The target is L-rhamnose mutarotase, an enzyme that interconverts the alpha and beta forms of the sugar L-rhamnose.

Here is its sequence: MKKKILQLASIIFTCSFIMCSPANSDKESALVEKVFVVNTVDTDKKLNEYLAYHKQIWPEVEAGFKKAGYKSITLYHFNDLIVMTIMVPENADLNEMGKLAESYSPRCAEWNKLMNTYQKGVNGTSEGQKWVEVIPFYKFKQ

And here is our starting minibinder, 91 residues long: NEEEERVEELKEEFLEIAKEEFKAIAEAGKKYKEEGDEEKRRVLKVLYFNQLDNYKVAFEIFGNGPSEEEAELIVDSFRRYLEEFREELAQ

Predicted starting complex, target first:
């Protein structure tokens, strides 16, 4: 049970690009940026495979993110550090969005399982935890 | 009907993308056999097999009669994949 709960939390943040639903035209719902980090395992050997997979992300995975309501997802890397930025509705329940995205297709769950084999938590995370949210502590906006 | 006609147009576009991709896959196979850099070989292998798996699923989707939205998603995704694959091969 505890392992399944941790896996669900990890799965929420394994991902790629999103197209929003018809509500995308409603910019008045306010979007917020959230940022997450994870490492790739096995440093250099797994990093380039991980990057290559994302050049051909499975269409069902993107459809799942669109259906779940992610406005955008961007992945950056520096060495084995992976940074994910997402844009979501301000009051989004990220756990629920992750469940919706994963349930879109059996291939979404398979993608998440595959990505989990490449990912490990950054230093200072709980054992077994993968993605962790980083909290902004300064913003400049004009 | 109009949706069925649009889906058929998208299927035809998908098949044209597939024809171009299979040419690129053949070139990748040649490069893979000649590539001595183990890291580049691993990347080519991922791109090759991951894309074949994507094609297997896409052919199943078109065989089962996709919605217009699903067909557009497939075509848009595979157009991007072809471009990414060609860029990788040009390195």
């Amino acid at each position: 049970m505890k392992k399944k709960i941790l896996q669900l939390a990890s799965i929420i943040f394994t991902c790629s690009f999103i197209m929003c639903s018809p509500a995308n035209s409603d910019k008045e719902s306010a979007l917020v940026e959230k940022v997450f980090v994870v490492n790739t395992v096995d440093t250099d050997k797994k990093l380039n495979e991980y990057l290559a997979y994302h050049k051909q992300i499975w269409p069902e995975v993107e459809a799942g993110f669109k259906k779940a309501g992610y406005k955008s997802i961007t992945l950056y890397h520096f060495n084995d550090l992976i940074v994910m930025t997402i844009m979501v509705p301000e009051n989004a329940d990220l756990n629920e969005m992750g469940k919706l995205a994963e349930s879109y297709s059996p291939r979404c769950a398979e993608w998440n399982k595959l990505m989990n084999t490449y990912q490990k938590g950054v230093n200072g995370t709980s054992e077994g935890q993968k993605w962790v949210e980083v909290i902004p502590f300064y913003k400049f906006k004009q | 009907n109009e949706e069925e006609e649009r889906v058929e147009e998208l299927k035809e576009e998908f098949l044209e993308i597939a024809k171009e991709e299979f040419k690129a896959i053949a070139e990748a196979g040649k490069k893979y056999k000649e590539e001595g850099d183990e890291e580049k070989r691993r990347v080519l292998k991922v791109l090759y097999f991951n894309q074949l798996d994507n094609y297997k699923v896409a052919f199943e989707i078109f065989g089962n009669g996709p919605s217009e939205e699903e067909a557009e998603l497939i075509v848009d995704s595979f157009r991007r994949y072809l471009e990414e694959f060609r860029e990788e091969l040009a390195q």

The site on the target is mostly helical. A stretch carrying K45, E49, A52 and Y53 leads into a short loop, Q56 to W58, followed by P59, E62 and A63, with R107 nearby. The binder faces it with helices 2 and 3. Every structure and binding outcome here is computed rather than measured. We make each variant from the current lead, initially the starting design.

## Position 42

With R42->S, the predicted interface is likely better than that of the starting design. On binder helix 2, arginine forms a salt bridge with target E49. Serine hydrogen bonds to E49 instead and rests against both it and target K45, while binder E38 gains a salt bridge to K45. Removing a long, positive side chain beside that lysine may help, although binder E39 now sits near the like-charged target D44. We keep S42.

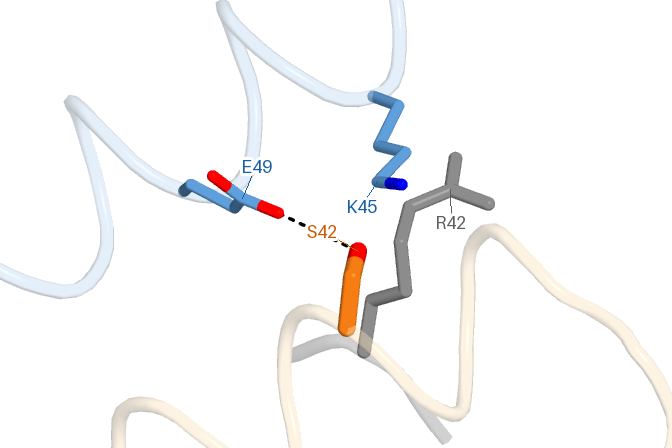
R42->S is shown with the old side chain in gray, the new one in orange, and target K45 and E49 in blue. These views use one predicted model apiece and draw its polar contacts as dashes; the discussion ignores those that don't recur across predictions.

## Positions 21 and 36

Carrying E21->I/G36->K, the binder is predicted to attach more firmly. Position 21 is in its first helix and position 36 in a loop, and neither touches the target consistently, before or after. Elsewhere, binder E69 loses its salt bridge to target K66. The contacts don't explain the gain, but both substitutions go forward.

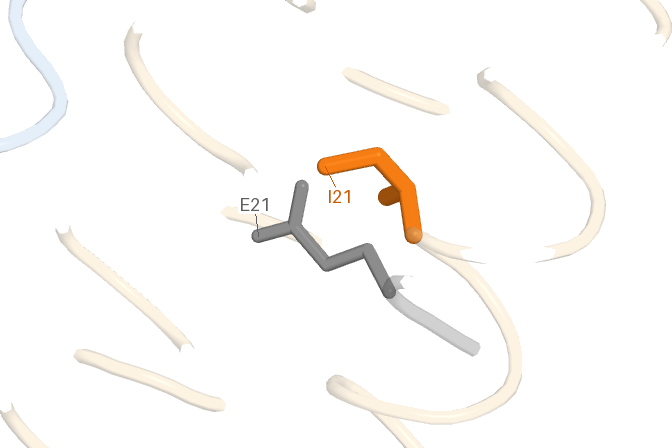
Here is E21->I, with no target residue near enough to draw.

## Position 47

As long as L47->Y is included, the binder is expected to underperform the current lead. On helix 2, the leucine residue makes a backbone hydrogen bond to target Q56. Tyrosine trades this for packing against target A52 and Q56, and its hydroxyl-bearing ring may be an awkward fit. We stay with leucine.

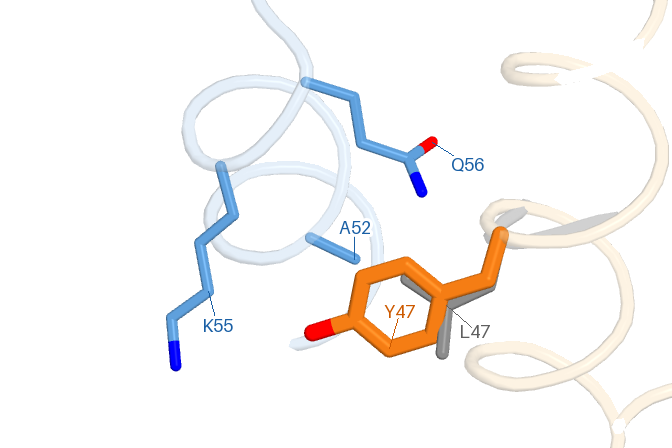
L47->Y appears beside target A52, K55 and Q56.

## Position 54

My reading of the prediction is that N54->I weakens binding. This helix 2 asparagine hydrogen bonds to target R107 and the backbone of target Q56. Isoleucine's side chain can do neither and finds no lasting contact. The binder shifts, its S42 loses hold of target K45 and E49, and new packing elsewhere apparently fails to compensate. N54 stays.

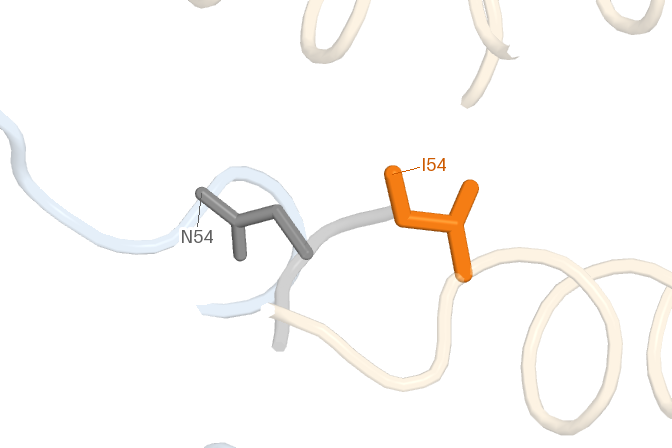
N54->I is shown with the old binder overlaid on the new pose and no target residue in drawing range.

## Position 77

Predicted binding strength for the S77->F variant seems lower than for the current lead. Serine, on binder helix 3, sits against target P59, while phenylalanine also reaches target Q56 and I57. I infer that a small side chain lets the helix settle more comfortably over the proline. We retain serine.

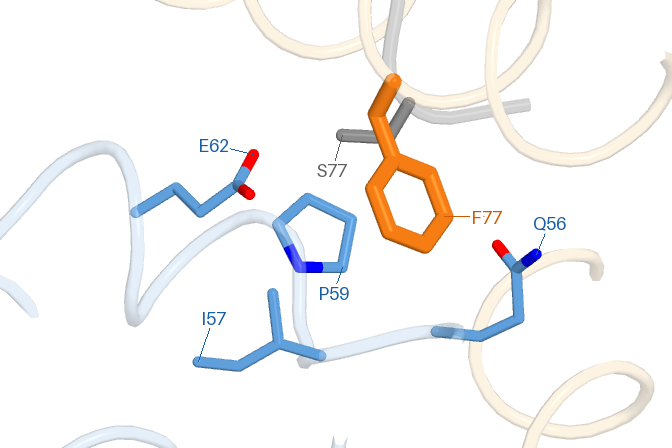
S77->F is drawn with target Q56, I57, P59 and E62.

## Positions 50, 51 and 54

For N50->S/Q51->M/N54->K, the computed verdict is strongly detrimental. In the current lead, all three helix 2 residues meet target Q56. Binder N50 also hydrogen bonds to target W58, and N54 to target R107. The variant cannot be placed reliably on the target. Disruption of this polar network is a plausible cause, though we can't single out one substitution. All three are dropped.

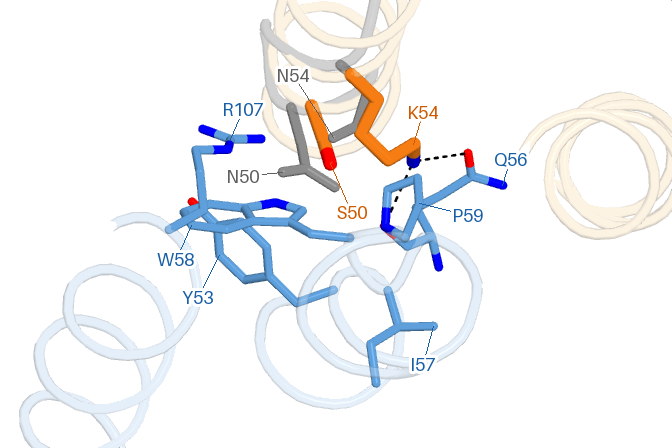
N54->K and N50->S appear with target Y53, Q56, I57, W58, P59 and R107.

## Position 73

With L73->W, the modelled interface is likely worse than the current lead's. Leucine on helix 3 covers target P59 and A63. Tryptophan keeps both and adds target E60, but binder S42 loses its hydrogen bond to target E49. Perhaps the larger ring disturbs the fit farther along the interface. Leucine remains.

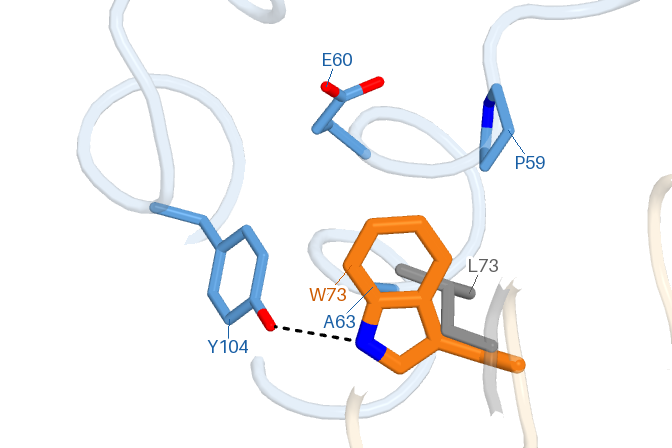
Here is L73->W among target P59, E60, A63 and Y104.

## Positions 73 and 88

Carrying L73->I/E88->K, the binder is predicted to attach far less firmly. On helix 3, L73 rests on target P59 and A63, and E88 forms a salt bridge with target K55. The variant has no dependable bound arrangement. Lysine could repel K55, and isoleucine's branching could alter the packing, but we can't separate those effects. We take neither.

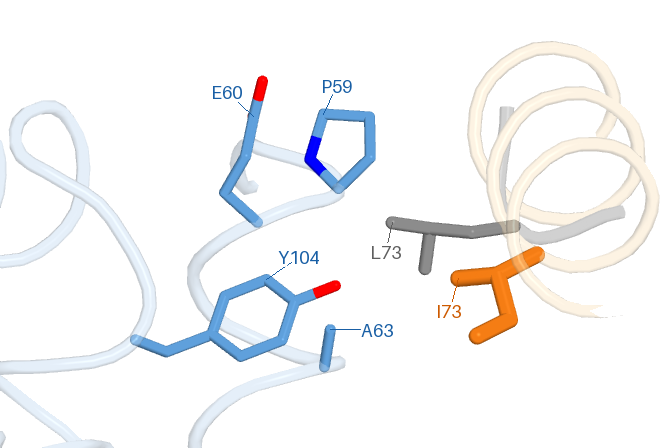
L73->I is overlaid on the earlier design's pose, with target P59, E60, A63 and Y104.

## Positions 51 and 80

With Q51->H/R80->K included, the binder is expected to trail the current lead. Histidine on helix 2 preserves glutamine's packing against target Q56 and adds hydrogen bonding to it. Lysine on helix 3 preserves arginine's salt bridge to target E62. These contacts offer no clear reason for the decline, and we set the pair aside.

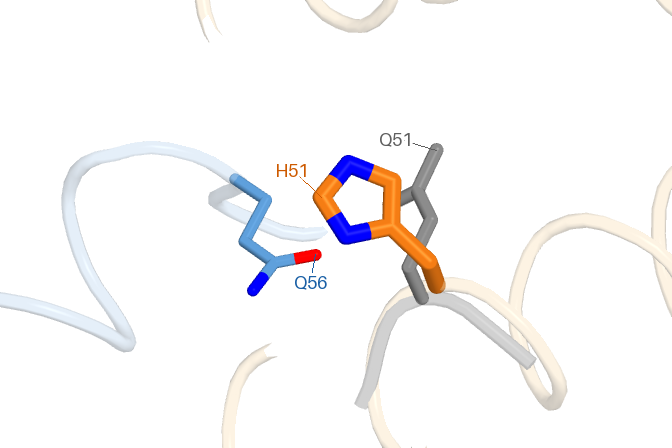
Q51->H is shown next to target Q56.

## Positions 47, 68 and 84

Going by the prediction, my guess is that L47->F/E68->L/E84->Q strengthens binding. Phenylalanine lies against target Q56, replacing the leucine residue's backbone hydrogen bond. On binder helix 3, position 68 has no stable target contact and position 84 only grazes target K55, before and after. Binder N50 gains a hydrogen bond to the backbone of target Y53, which may contribute. No single substitution can take the credit, and all three join the current lead.

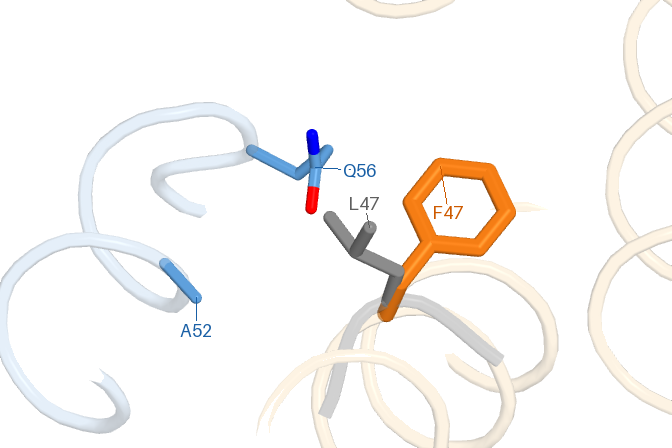
L47->F appears with target A52 and Q56.

## Positions 46, 51 and 57

Computed binding strength for V46->L/Q51->R/V57->H seems lower than for the current lead. All three helix 2 positions keep their target partners: E49, A52 and Y53 for leucine, Q56 for arginine, and R107 for histidine, which adds a hydrogen bond. Binder E69 also pairs with target K67. However, binder F47 leaves Q56, and N50 loses its bond to the Y53 backbone. The bulkier side chains may unseat the helix, and none is kept.

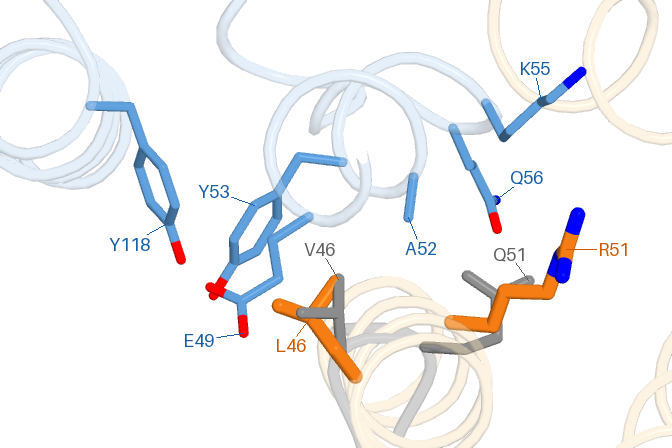
V46->L and Q51->R are drawn with target E49, A52, Y53, K55, Q56 and Y118.

## Position 50

For N50->E, the predicted effect is severely detrimental. On helix 2, asparagine leans on target Y53 and hydrogen bonds to target W58 and the backbones of Y53 and Q56. With glutamate, no trustworthy placement emerges. An amide both donates and accepts hydrogen bonds, whereas the longer, charged glutamate only accepts, which probably suits these backbone partners poorly. We keep N50.

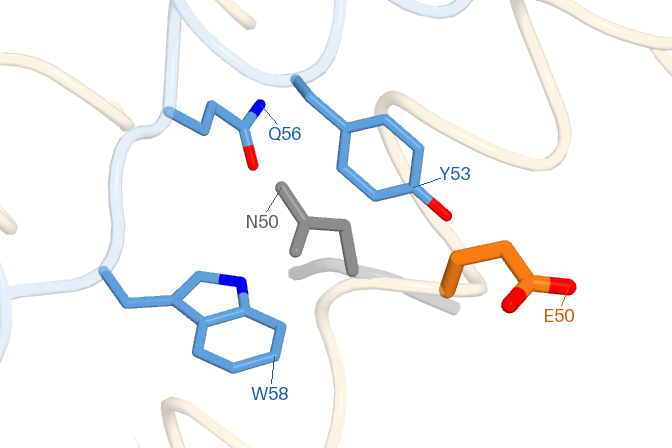
Here is N50->E with target Y53, Q56 and W58.

## Positions 80 and 88

With R80->K/E88->M, the predicted interface is likely poorer than the current lead's. Helix 3 gives up salt bridges at both positions: lysine only brushes target E62, and methionine lets go of target K55. Binder F47 gains packing, but binder N50 and Q51 lose some contact. The missing charge pairs are a reasonable explanation, though neither is tested alone. We discard both substitutions.

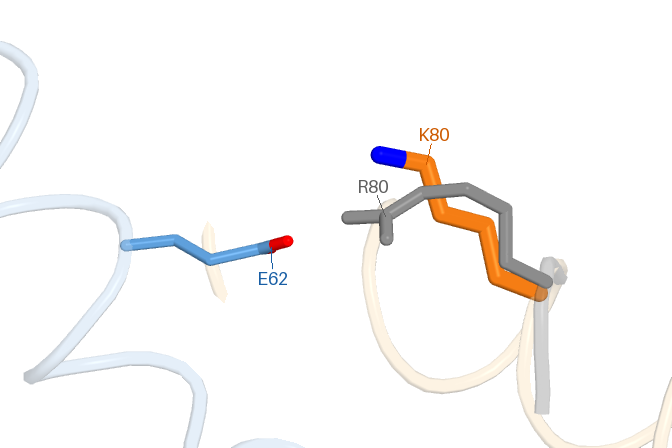
R80->K is shown beside target E62.

## Position 51

Carrying Q51->N, the binder is expected to hold the target more firmly. Glutamine on helix 2 lies against target Q56. Asparagine, one methylene shorter, both touches and hydrogen bonds to it. Binder Q84 gains a hydrogen bond to Q56 too, and F85 comes into contact as F47 withdraws. The shorter amide may let both helices close around that target residue. We adopt N51.

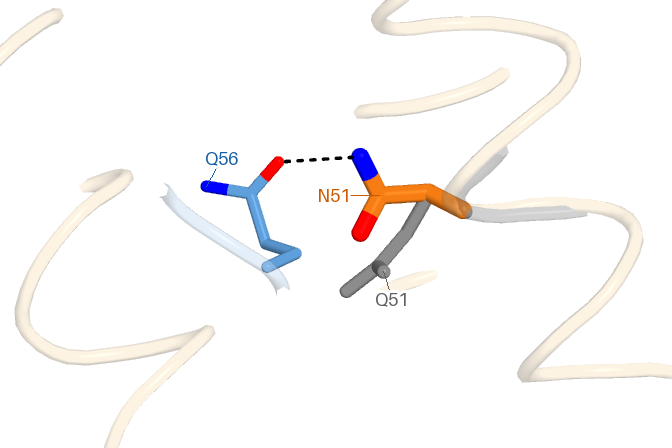
Q51->N appears alongside target Q56.

## Positions 50 and 81

As long as N50->L/Y81->W is included, the binder is predicted to fall far behind the current lead. Leucine still touches target Y53 but loses all of asparagine's hydrogen bonds. On helix 3, tryptophan keeps tyrosine's bond to the target I57 backbone and covers more of the loop. Binder N54 and Q84 also lose bonds to the target backbone. I suspect the lost polar network, although the larger ring may share the blame. Neither substitution goes forward.

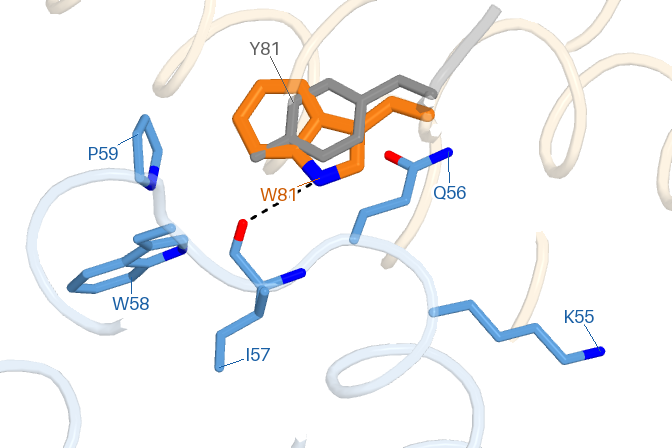
Y81->W is drawn with target K55, Q56, I57, W58 and P59.

## Position 54 revisited

I take from the prediction that N54->Y greatly weakens binding. Asparagine lies against target W58 and hydrogen bonds to target R107 and the Q56 backbone. Tyrosine makes no persistent contact, and the binder shifts, pulling its S42 off target K45 and E49. As with isoleucine, the replacement seems unable to reproduce the compact amide's bonding geometry. Asparagine stays.

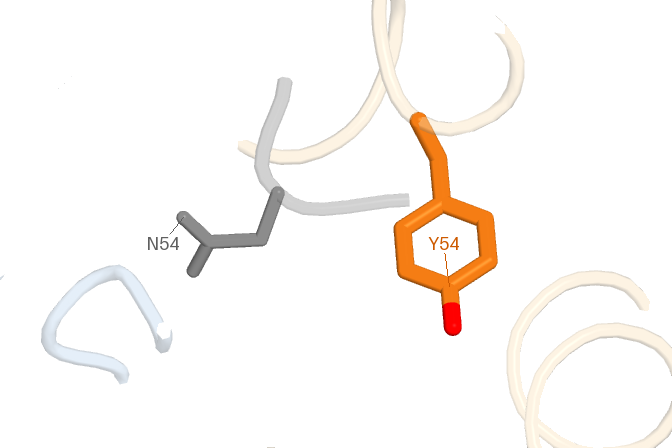
N54->Y is shown with the old binder superposed on the new pose and no target residue close enough to include.

## What the predictions favor

The best design carries E21->I/G36->K/R42->S/L47->F/Q51->N/E68->L/E84->Q. It is predicted to bind far better than the start, with a confidently modelled interface.

Its sequence is: NEEEERVEELKEEFLEIAKEIFKAIAEAGKKYKEEKDEEKRSVLKVFYFNNLDNYKVAFEIFGNGPSLEEAELIVDSFRRYLEQFREELAQ

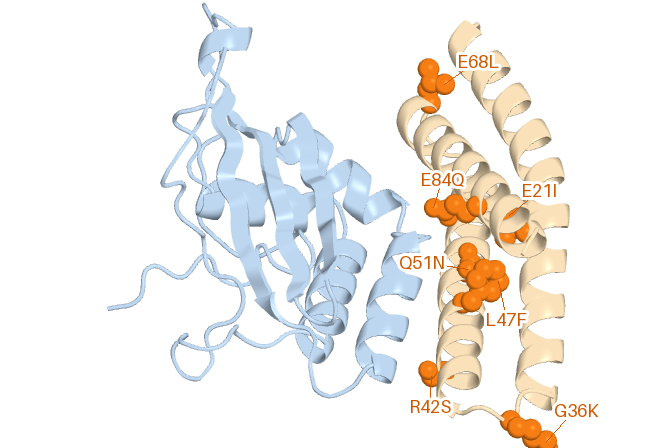
The whole final complex shows the target in pale blue, the binder in pale orange, and side chains that differ from the start as orange spheres.

Above all, the predictions favor short amides on binder helix 2, facing the target's loop. Binder N50 and N54 hydrogen bond to the target backbone and to W58 and R107, respectively, while binder N51 engages target Q56. From helix 3, Y81, Q84 and F85 also surround Q56, with Y81 bonding to the target I57 backbone.

Around that center, they favor modest side chains: binder S42 by target K45 and E49, V46 against target A52 and Y53, and L73 and S77 over target P59. They also support keeping the charge pairs of binder R80 with target E62 and binder E88 with target K55, although that evidence comes from combined substitutions.

They argue against replacing binder N50 or N54, against tyrosine at 47, and against large rings at 73 or 77. On this target, touching more residues often comes with weaker predicted binding, and well-placed hydrogen bonds from compact side chains look like the better bet.